# Reading a nanobody interface, edit by edit: an HTH iclR-type domain

Target, an HTH iclR-type domain-containing protein from Nonomuraea: MTDHHEVHDVQALSDVDIHVYEALASLAVEGRGAGLGELVHSTGLTEDEVRRSLATLTDQGHVLPKGDGFTLGPHTFEVEY

Starting binder, a nanobody (single-domain antibody): QVQLVETGGGLVQAGGSLRLSCAASGNIRSILIMGWFRQAPGKQRELVAAIHRVGITEYADSVKGRFTISRDNTKGSVYLQMNSLKPEDTAVYYCAAELFSRGSSGFKYWGRGTQVTVSS

Predicted complex (target, then binder):
């Protein structure tokens, strides 16, 4: 029996998306999130670029809301079963 | 899709050193975390060290101070410098990667492993 499951393509992350992700990782320290303004300032990107990128990263689960800002989504260092 | 190839395993005397290398190919820009796991006969596979894309590292308690993980994001390579090796470090060492992906997490891409044997 072949188990068929509808597979949705993961939208590729752009270089901008990865840049925003890395900036968020640097800013969201000590358990607090980082705000839109902090991300715009840190990355040097336009506000529209950062908003679009945050939407993509949030949709894919890499970023989560935290307080008035954003933080990194979950990751695991364990073997996945 | 990512492919991982380990090198650098071998036989070494206790107290010695080895450096493991893992080369990634394919969609290396999407790699979020790279790491090394090991599995000794009769034991579960365990995390040895991992390095996040932004440089955050984690180590098993048993290797802290002896092993160092490093990463070259441009080449998609990860390295494990293993110093002060002990017989209990004997295992097959696997390189692993976690990619950015929707709705999933964890290390889904694995190399074939490289044997490390530490003789007393």
């Amino acid at each position: 029996m072949t188990d068929h499951h509808e597979v949705h393509d993961v939208q590729a992350l752009s270089d901008v998306d990865i840049h925003v992700y890395e900036a968020l990782a640097s800013l969201a320290v000590e358990g607090r999130g980082a705000g839109l303004g902090e991300l715009v300032h840190s990355t040097g990107l336009t506000e529209d670029e950062v908003r679009r990128s945050l939407a993509t990263l949030t949709d894919q689960g890499h970023v989560l809301p935290k307080g008035d800002g954003f933080t990194l989504g979950p990751h695991t260092f364990e073997v996945e079963y | 899709q990512v492919q991982l190839v380990e090198t650098g395993g071998g036989l070494v005397q206790a107290g010695g050193s080895l450096r493991l290398s893992c080369a990634a190919s394919g969609n290396i820009r999407s790699i979020l975390i790279m790491g090394w796991f090991r599995q000794a006969p009769g034991k579960q596979r365990e995390l040895v060290a991992a390095i996040h894309r932004v440089g955050i590292t984690e180590y098993a308690d048993s290797v802290k101070g002896r092993f160092t993980i490093s990463r070259d994001n441009t080449k998609g390579s990860v390295y494990l410098q293993m110093n002060s090796l002990k017989p209990e470090d004997t295992a097959v060492y696997y390189c692993a990667a976690e990619l950015f992906s929707r709705g999933s997490s964890g290390f889904k891409y694995w190399g074939r492993g490289t044997q490390v044997t530490v003789s007393s």

Residues are numbered sequentially along each chain as shown, not by an antibody scheme. Domains of this family are typically the DNA-binding part of bacterial transcription regulators.

The site on the target combines three kinds of surface. Its helices offer D15, I18, Y21, E22, A25, D59 and Q60. One strand contributes L72. The loops supply Q11, A12, L13 and S14, then H62, then the run H75, T76, F77, E78, V79 and E80. So there are greasy and aromatic patches (L13, I18, Y21, F77, V79) set among several acids (D15, E22, D59, E78, E80). Keep both features in mind when guessing.

Structures and outcomes alike are computed from models; nobody has yet tested any of this binding in the laboratory. Each mutant below is made from the running best, meaning the best design so far, and is compared with it. The starting binder is the first running best.

## E58D

Q: Position 58 is in CDR2 of the binder. Tell me whether E58D leaves the binder predicted to bind the target better or worse than the running best.

A: Neither; predicted binding looks about equal, and the starting binder stays the running best. The models give no dependable placement on the target for either version, so there are no contacts to compare. The edit itself is mild: aspartate keeps the negative charge of glutamate on a side chain one carbon shorter. That similarity may be why little changes.

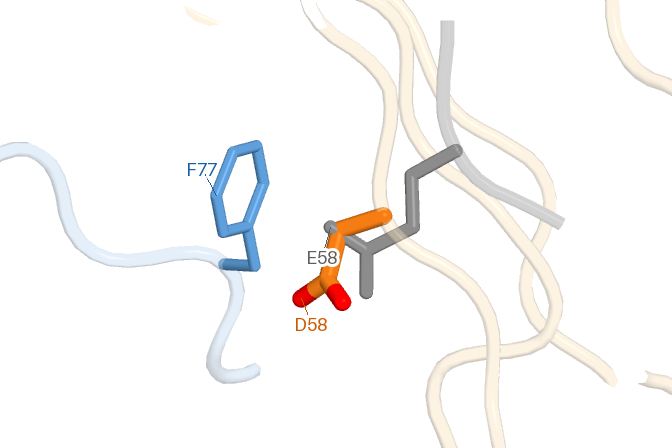
Close-up of E58D, with the old side chain in gray, the new one in orange and target residue F77 in blue. Only one of the repeated predictions is pictured each time, with dashes for its possible hydrogen bonds; the description keeps to bonds found in a majority of the models.

## L32I+R102I

Q: L32 is in CDR1 and R102 in CDR3. Classify the L32I+R102I variant as predicted affinity-enhancing, affinity-reducing, or neutral toward the target.

A: Affinity-reducing, by prediction, so the starting binder is kept. Again neither version has a trustworthy pose, and the contacts cannot explain the result. In chemical terms, L32I only reshapes a greasy side chain, while R102I removes a positive charge. On a target site rich in acids, losing that charge is a plausible cost, but the two edits come together and neither can be blamed alone.

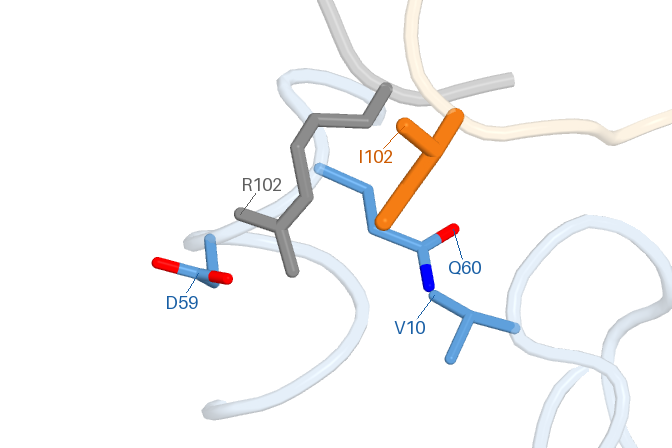
Close-up of R102I, with target residues V10, D59 and Q60.

## E98N

Q: Position 98 is in CDR3. Would E98N be expected to tighten or loosen the grip on the target?

A: Neither, likely; the prediction is about equal and the starting binder remains the running best. The edit swaps a charged acid for a shorter, neutral amide. With no reliable pose before or after, the models do not show what either side chain does at the interface, and the result is best left unexplained.

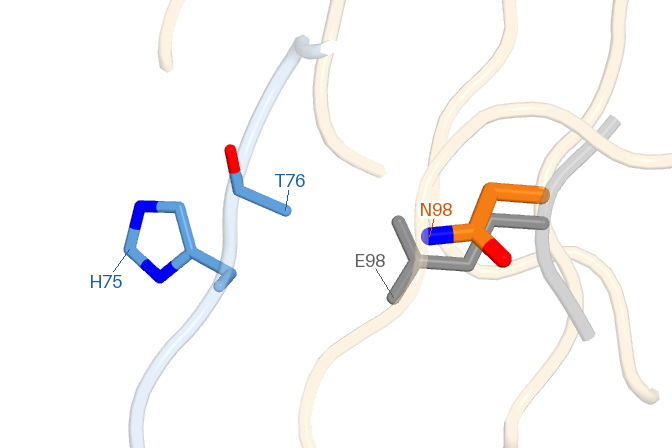
Close-up of E98N, with target residues H75 and T76.

## R29N+A50D

Q: R29 is in CDR1 and A50 in CDR2. Tell me whether R29N+A50D leaves the binder predicted to bind the target better or worse than the running best.

A: Worse, by prediction, and the starting binder is carried on. No dependable contacts are available for either residue in either version. Both edits move the binder's charge in the same direction, though: R29N removes a positive charge and A50D adds a negative one. Facing a site with several acids, that shift may be unfavorable. The pair cannot be split into separate effects.

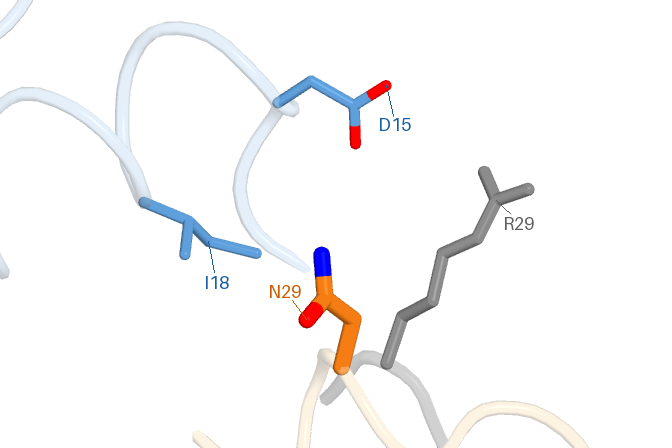
Close-up of R29N, with target residues D15 and I18.

## S30M

Q: Position 30 is in CDR1. Classify the S30M variant as predicted affinity-enhancing, affinity-reducing, or neutral toward the target.

A: Affinity-enhancing, by prediction, and S30M becomes the running best. The serine has no dependable contact to report, because the starting binder has no reliable pose. The new methionine rests against target L13. A likely reason is size and polarity: methionine is long and greasy enough to cover a nonpolar leucine, whereas serine is small and polar.

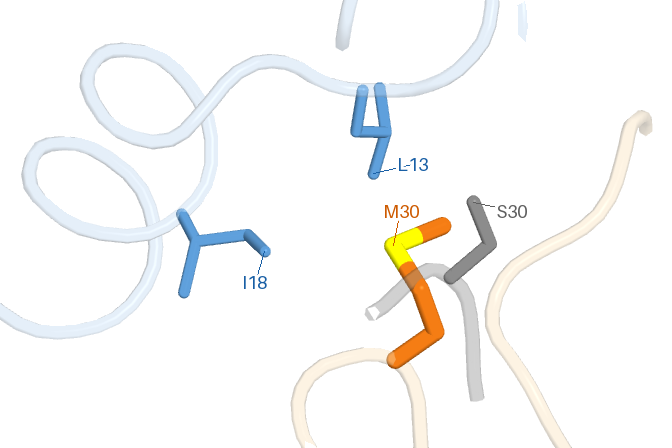
Close-up of S30M, with target residues L13 and I18.

## F107Y

Q: Position 107 is in CDR3. Would F107Y be expected to tighten or loosen the grip on the target?

A: Tighten it, and by a large margin in the prediction; F107Y joins S30M in the running best. The local contacts do not explain this. F107 lies against target F77, while Y107 shows no lasting contact of its own in the new model. The changes are elsewhere: binder L32 now meets H75, F37 meets F77 and Q44 meets Y81, while E58 leaves F77 and K108 gives up its salt bridge with E80. The edit adds only a hydroxyl group to the ring, so the benefit seems to come with a rearranged interface, for reasons the contacts leave open.

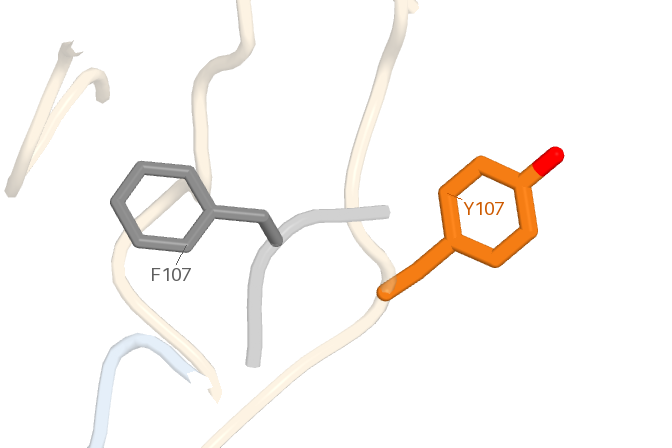
Close-up of F107Y, with the old binder laid onto the new pose; no target residue is close enough to be drawn.

## I51M+E98Q

Q: I51 is in CDR2 and E98 in CDR3. Tell me whether I51M+E98Q leaves the binder predicted to bind the target better or worse than the running best.

A: Better, by prediction, and both edits are carried forward. At 51 little happens: the isoleucine has no lasting contact and the methionine only grazes target F77. At 98, glutamate hydrogen-bonds to H75 and lies against F77, whereas glutamine hydrogen-bonds to the backbone of T76. Around them, H52 comes to rest on H75 and F77, and I56 on F77, while L32 leaves H75, F37 leaves F77 and R53 leaves E22. Glutamine may suit this spot because it can hydrogen-bond without carrying a charge, but the edits arrive together and the credit stays shared.

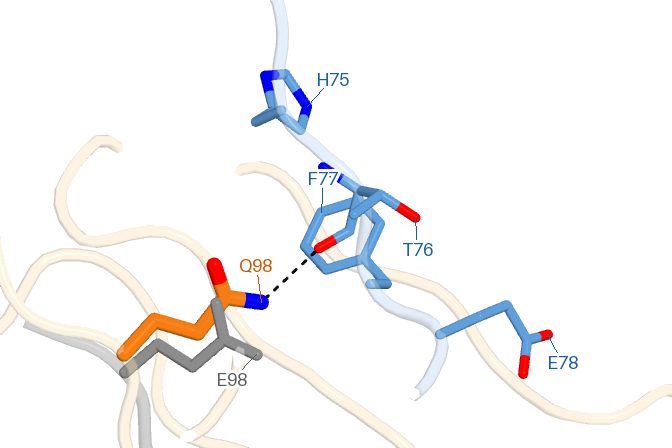
Close-up of E98Q, with target residues H75, T76, F77 and E78.

## M30S

Q: This edit puts the starting binder's serine back at position 30 in CDR1. Classify the M30S variant as predicted affinity-enhancing, affinity-reducing, or neutral toward the target.

A: Affinity-reducing, by prediction, so M30 stays in the running best. The methionine lies over target A12 and L13; the serine has no lasting contact there. As a single edit, this isolates the position, and it mirrors S30M. The likely reading is that a small polar side chain leaves this greasy patch of the target uncovered.

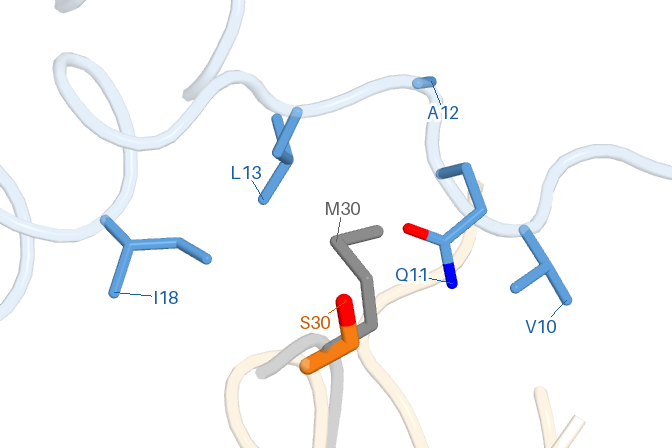
Close-up of M30S, with target residues V10, Q11, A12, L13 and I18.

## L99N

Q: Position 99 is in CDR3. Would L99N be expected to tighten or loosen the grip on the target?

A: Loosen it, by prediction, and the running best is unchanged. Neither L99 nor N99 keeps a lasting contact with the target, so no direct loss accounts for the result. The one recorded change is at a distance: binder V54 no longer rests on target Y21. Replacing a greasy side chain with a polar one may disturb the loop's own shape, but that is only a guess.

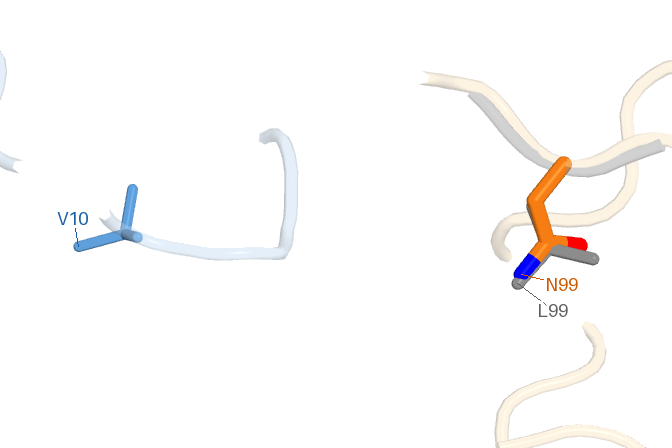
Close-up of L99N, with target residue V10.

## I33V+R102Y

Q: I33 is in CDR1 and R102 in CDR3. Tell me whether I33V+R102Y leaves the binder predicted to bind the target better or worse than the running best.

A: Far worse, by prediction, and the running best stays put. V33 still sits against target F77, as I33 does. The larger change is at 102. The arginine side chain forms a salt bridge with D59 and hydrogen-bonds to that residue's backbone; the tyrosine instead lies against V10 and Q60. Losing a positive charge opposite an acid is the likelier cause, although the paired design does not prove it.

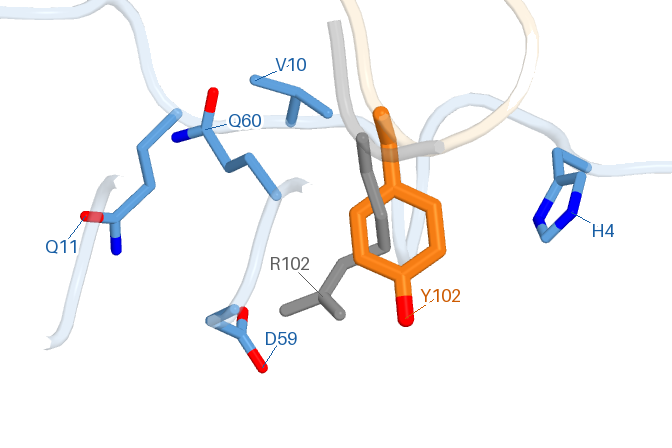
Close-up of R102Y, with target residues H4, V10, Q11, D59 and Q60.

## E58G

Q: Here position 58 in CDR2 changes again. Classify the E58G variant as predicted affinity-enhancing, affinity-reducing, or neutral toward the target.

A: Affinity-reducing, strongly so in the prediction, and E58 is kept. E58 lies along target F77, even though its negative charge sits near that of E78. G58 merely brushes F77. Other contacts go too: H52 with F77, V54 with Y21, and the hydrogen bond from R102 to the backbone of D59. Glycine has no side chain to cover the phenylalanine, and that loss seems to outweigh any relief from removing the nearby like charge.

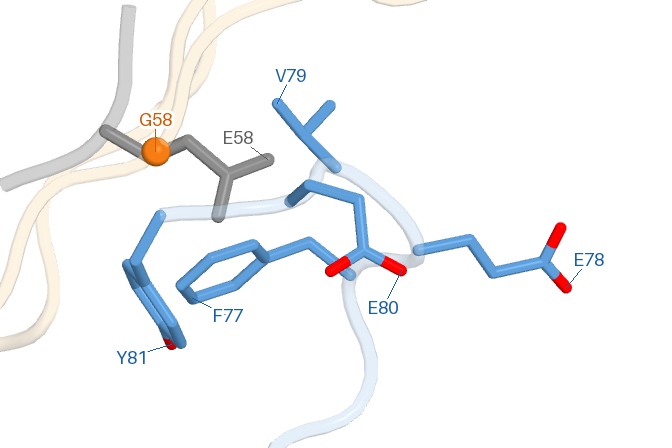
Close-up of E58G, with target residues F77, E78, V79, E80 and Y81.

## R29W+Y109F

Q: R29 is in CDR1 and Y109 in CDR3. Would R29W+Y109F be expected to tighten or loosen the grip on the target?

A: Loosen it, by a large margin in the prediction; the running best does not change. R29 forms a salt bridge with target D15 and hydrogen-bonds to the backbone of L13. W29 does neither and just skims I18. Position 109 has no lasting target contact before or after. F37 and L32 gain contacts around F77, E78 and H75, while M30 leaves L13, L47 leaves E78 and H52 leaves H75. Tryptophan is large but uncharged, so it cannot replace the pairing with D15, a probable though not isolated cause.

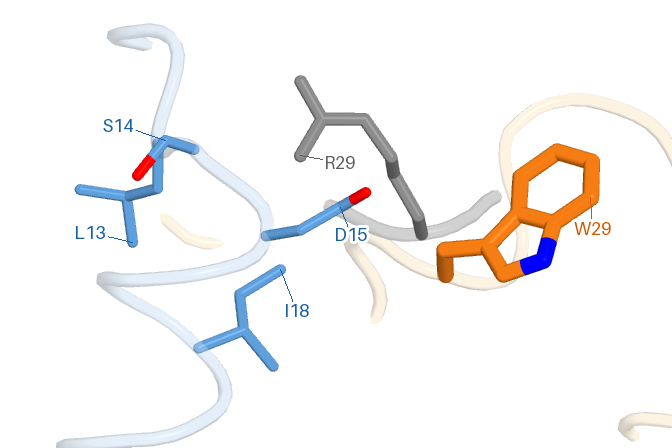
Close-up of R29W, with target residues L13, S14, D15 and I18.

## R29E+Y107D

Q: R29 is in CDR1 and Y107 in CDR3. Tell me whether R29E+Y107D leaves the binder predicted to bind the target better or worse than the running best.

A: Far worse, by prediction, and neither edit is carried forward. E29 loses the salt bridge with D15 and the hydrogen bond to the backbone of L13, keeping only a slight touch on I18. In the running best, Y107 hydrogen-bonds to the backbone of F77 and rests on F77 and V79; D107 has no lasting contact. H52, I56 and E58 also come away from F77, although M30 gains I18, F37 gains F77 and I56 gains H75. Both edits put a negative charge into an acid-rich site, which is likely unfavorable, but their shares cannot be separated.

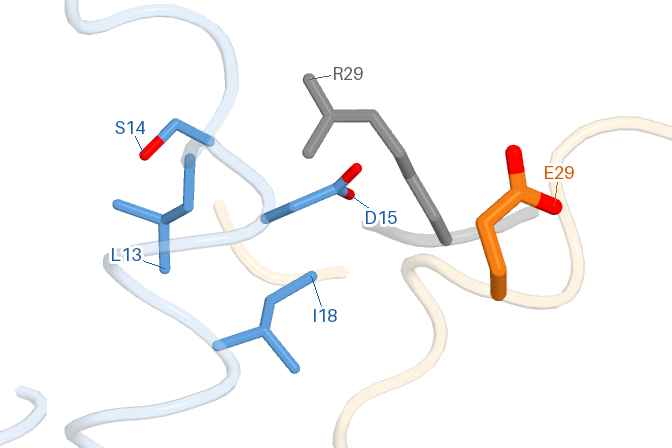
Close-up of R29E, with target residues L13, S14, D15 and I18.

## I33K+L99I

Q: I33 is in CDR1 and L99 in CDR3. Classify the I33K+L99I variant as predicted affinity-enhancing, affinity-reducing, or neutral toward the target.

A: Affinity-reducing, strongly so in the prediction, and the running best holds. I33 rests on target F77 and L99 has no lasting contact, but the mutant loses any dependable pose, so its own contacts cannot be read. A charged lysine is a poor substitute for a greasy side chain against an aromatic ring, and that may be the main problem. L99I is a gentler change, yet its part is not isolated.

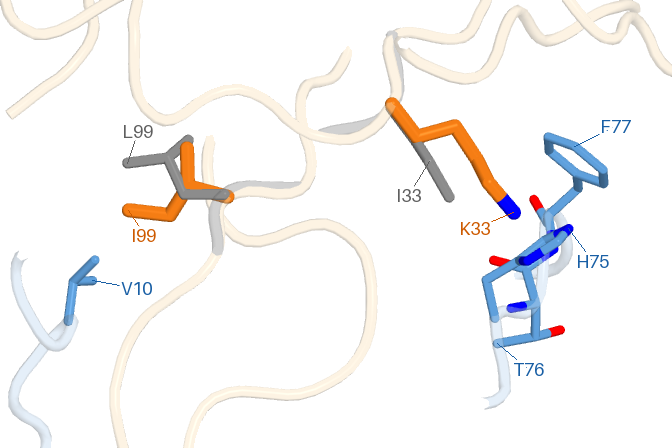
Close-up of I33K and L99I, with the variant laid onto the earlier design's pose and target residues V10, H75, T76 and F77.

## F100W

Q: Position 100 is in CDR3. Would F100W be expected to tighten or loosen the grip on the target?

A: Loosen it, by prediction, so F100 remains. This happens although W100 keeps all of F100's partners, L13, Y21 and H62, and adds I18. The neighbors pay: L47 leaves E78, and H52 leaves both H75 and F77, while L32 gains H75 and F37 gains F77 and E78. The larger tryptophan perhaps fits only by displacing parts of the interface that matter more than one extra contact.

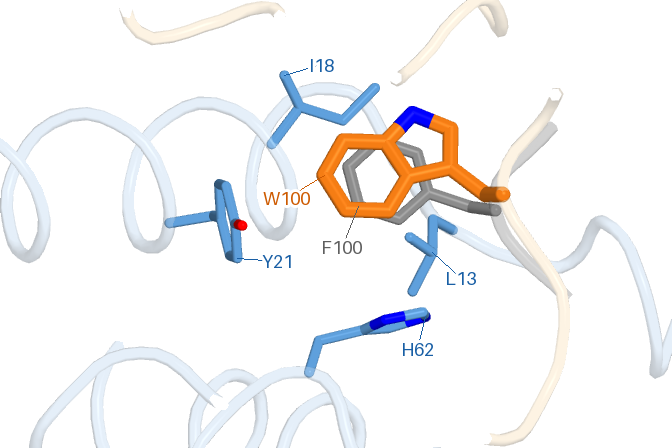
Close-up of F100W, with target residues L13, I18, Y21 and H62.

## L32T+I56Y

Q: L32 is in CDR1 and I56 in CDR2. Tell me whether L32T+I56Y leaves the binder predicted to bind the target better or worse than the running best.

A: Better, by prediction, and both edits enter the running best. L32 rests on target Y21, a contact T32 does not keep. I56 lies against F77; Y56 covers both F77 and H75. The mutant also loses a hydrogen bond from the backbone of S101 to H62. An aromatic side chain reaching two ring-bearing target residues is a reasonable source of the gain, but the pair does not show whether L32T helps, hurts or does nothing.

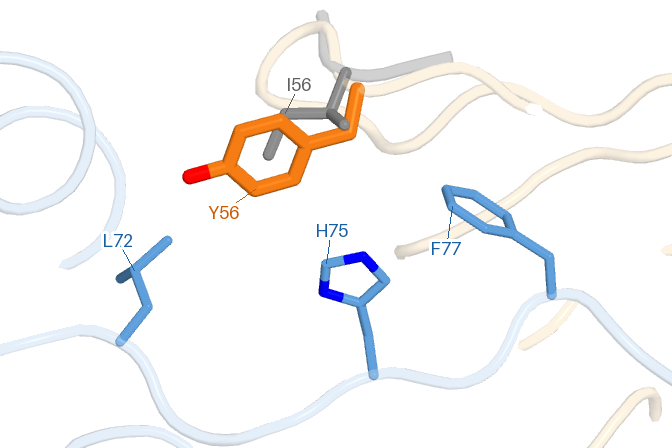
Close-up of I56Y, with target residues L72, H75 and F77.

## M51I+Y56I

Q: Both positions are in CDR2, and both edits restore the starting binder's isoleucines. Classify the M51I+Y56I variant as predicted affinity-enhancing, affinity-reducing, or neutral toward the target.

A: Affinity-reducing, by prediction, and M51 and Y56 stay. At 51, either side chain makes only a marginal touch on target F77. At 56, isoleucine keeps F77 but gives up H75. The smaller, non-aromatic side chain covers less of the target, which probably matters more than the change at 51, though the two are not tested apart.

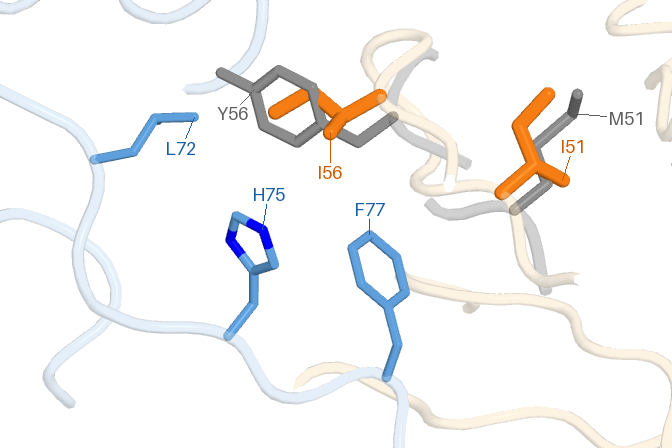
Close-up of Y56I and M51I, with target residues L72, H75 and F77.

## F100M+R102H

Q: Both positions are in CDR3. Would F100M+R102H be expected to tighten or loosen the grip on the target?

A: Loosen it, by a large margin in the prediction, and the running best is unchanged. F100 rests on L13, Y21 and H62, while R102 holds D59 through a salt bridge and a hydrogen bond to its backbone. The mutant has no trustworthy pose, so what M100 and H102 do is unknown. Histidine is shorter than arginine and often uncharged, and methionine lacks an aromatic ring; either loss, or both, could contribute.

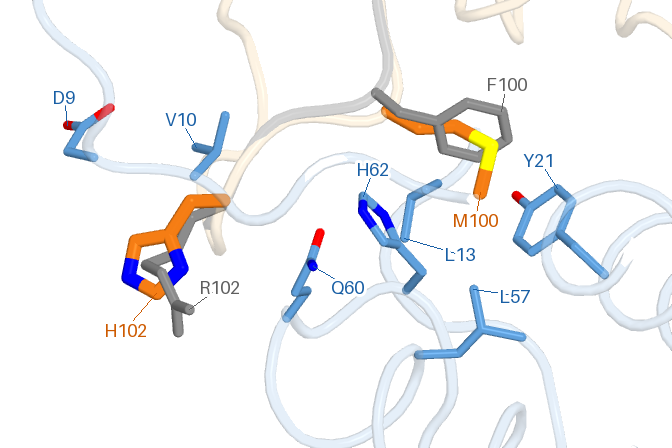
Close-up of F100M and R102H, with target residues D9, V10, L13, Y21, L57, Q60 and H62.

## Q98N+Y107I

Q: Both positions are in CDR3. Tell me whether Q98N+Y107I leaves the binder predicted to bind the target better or worse than the running best.

A: Far worse, by prediction, and the running best is kept. Q98 gives up its hydrogen bond to the backbone of T76, and N98 lies against F77 instead. Y107 loses both its hydrogen bond to the backbone of F77 and its contact with that ring; I107 has no lasting contact. The whole pose shifts: F37 and A96 move onto F77, while F37 leaves V79, L47 leaves E78 and H52 leaves F77. Isoleucine cannot hydrogen-bond through its side chain, a likely part of the cost, but the edits are not separated.

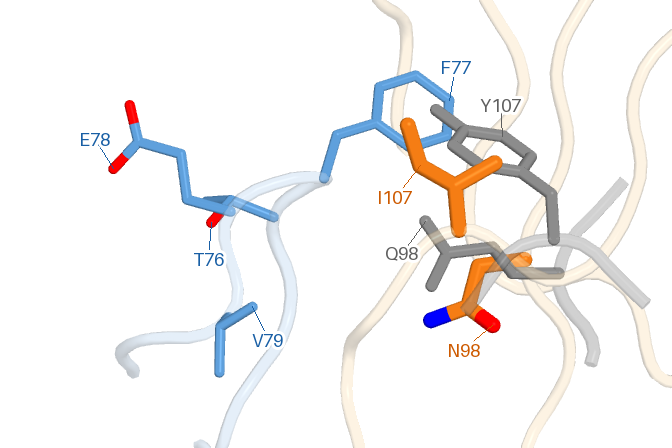
Close-up of Y107I and Q98N, with target residues T76, F77, E78 and V79.

## The overall best

The overall best is the mutant that adds L32T+I56Y to the earlier S30M, F107Y and I51M+E98Q. It is predicted to bind far better than the starting binder, and its modeled pose is confident.

Final binder: QVQLVETGGGLVQAGGSLRLSCAASGNIRMITIMGWFRQAPGKQRELVAAMHRVGYTEYADSVKGRFTISRDNTKGSVYLQMNSLKPEDTAVYYCAAQLFSRGSSGYKYWGRGTQVTVSS

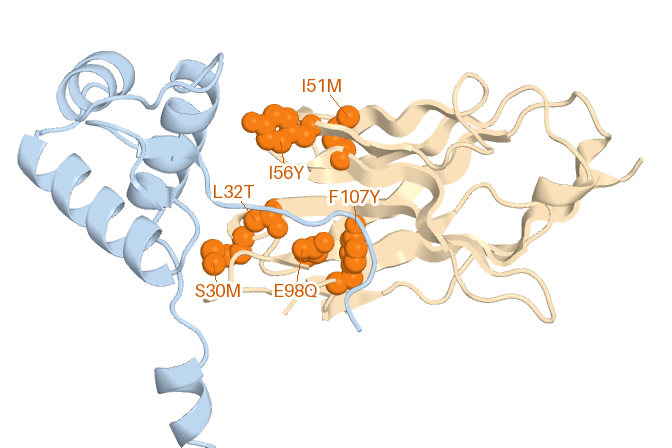
The whole final complex, with the target in pale blue, the binder in pale orange and the side chains that differ from the start as orange spheres.

## What this target wants from a binder

The predictions favor a binder that surrounds target F77. In the final model I33, L47, A50, H52, Y56, E58 and Y107 all touch it. Position 33 wants a greasy side chain; lysine there comes with a large predicted loss, though alongside L99I. Position 56 favors tyrosine, which also reaches H75, with the doubt that it is always tested in a pair. Position 58 needs a side chain, since glycine alone is predicted far worse. Aspartate looks equivalent to glutamate, but only in the starting binder, where no pose is reliable.

Position 107 favors tyrosine. F107Y alone brings a large predicted gain, and the final model shows Y107 both touching F77 and hydrogen-bonding to its backbone. Aspartate and isoleucine there both appear in much weaker pairs. Glutamine at 98 hydrogen-bonds to the backbone of T76, but its benefit is never isolated.

At the other end of the site, the clearest lesson is position 30: methionine over A12 and L13 is favored, and serine is not, whether the edit runs forward or back. Phenylalanine at 100 suits L13, Y21 and H62, and the larger tryptophan is predicted worse.

Two arginines answer the target's acids: R29 pairs with D15, and R102 with D59. Every replacement tried at either position lowers predicted binding, always with a second edit present, so the case is consistent rather than proven. R53, which pairs with E22 in the final model, fits the same pattern but is never edited.

What to avoid, then, is removing positive charge opposite those acids, adding negative charge nearby, or leaving F77 and L13 uncovered. Contacts alone are not a full guide. L99N is predicted worse without a direct contact to lose, F100W is predicted worse while gaining one, and the roles of positions 32, 51 and 109 remain open.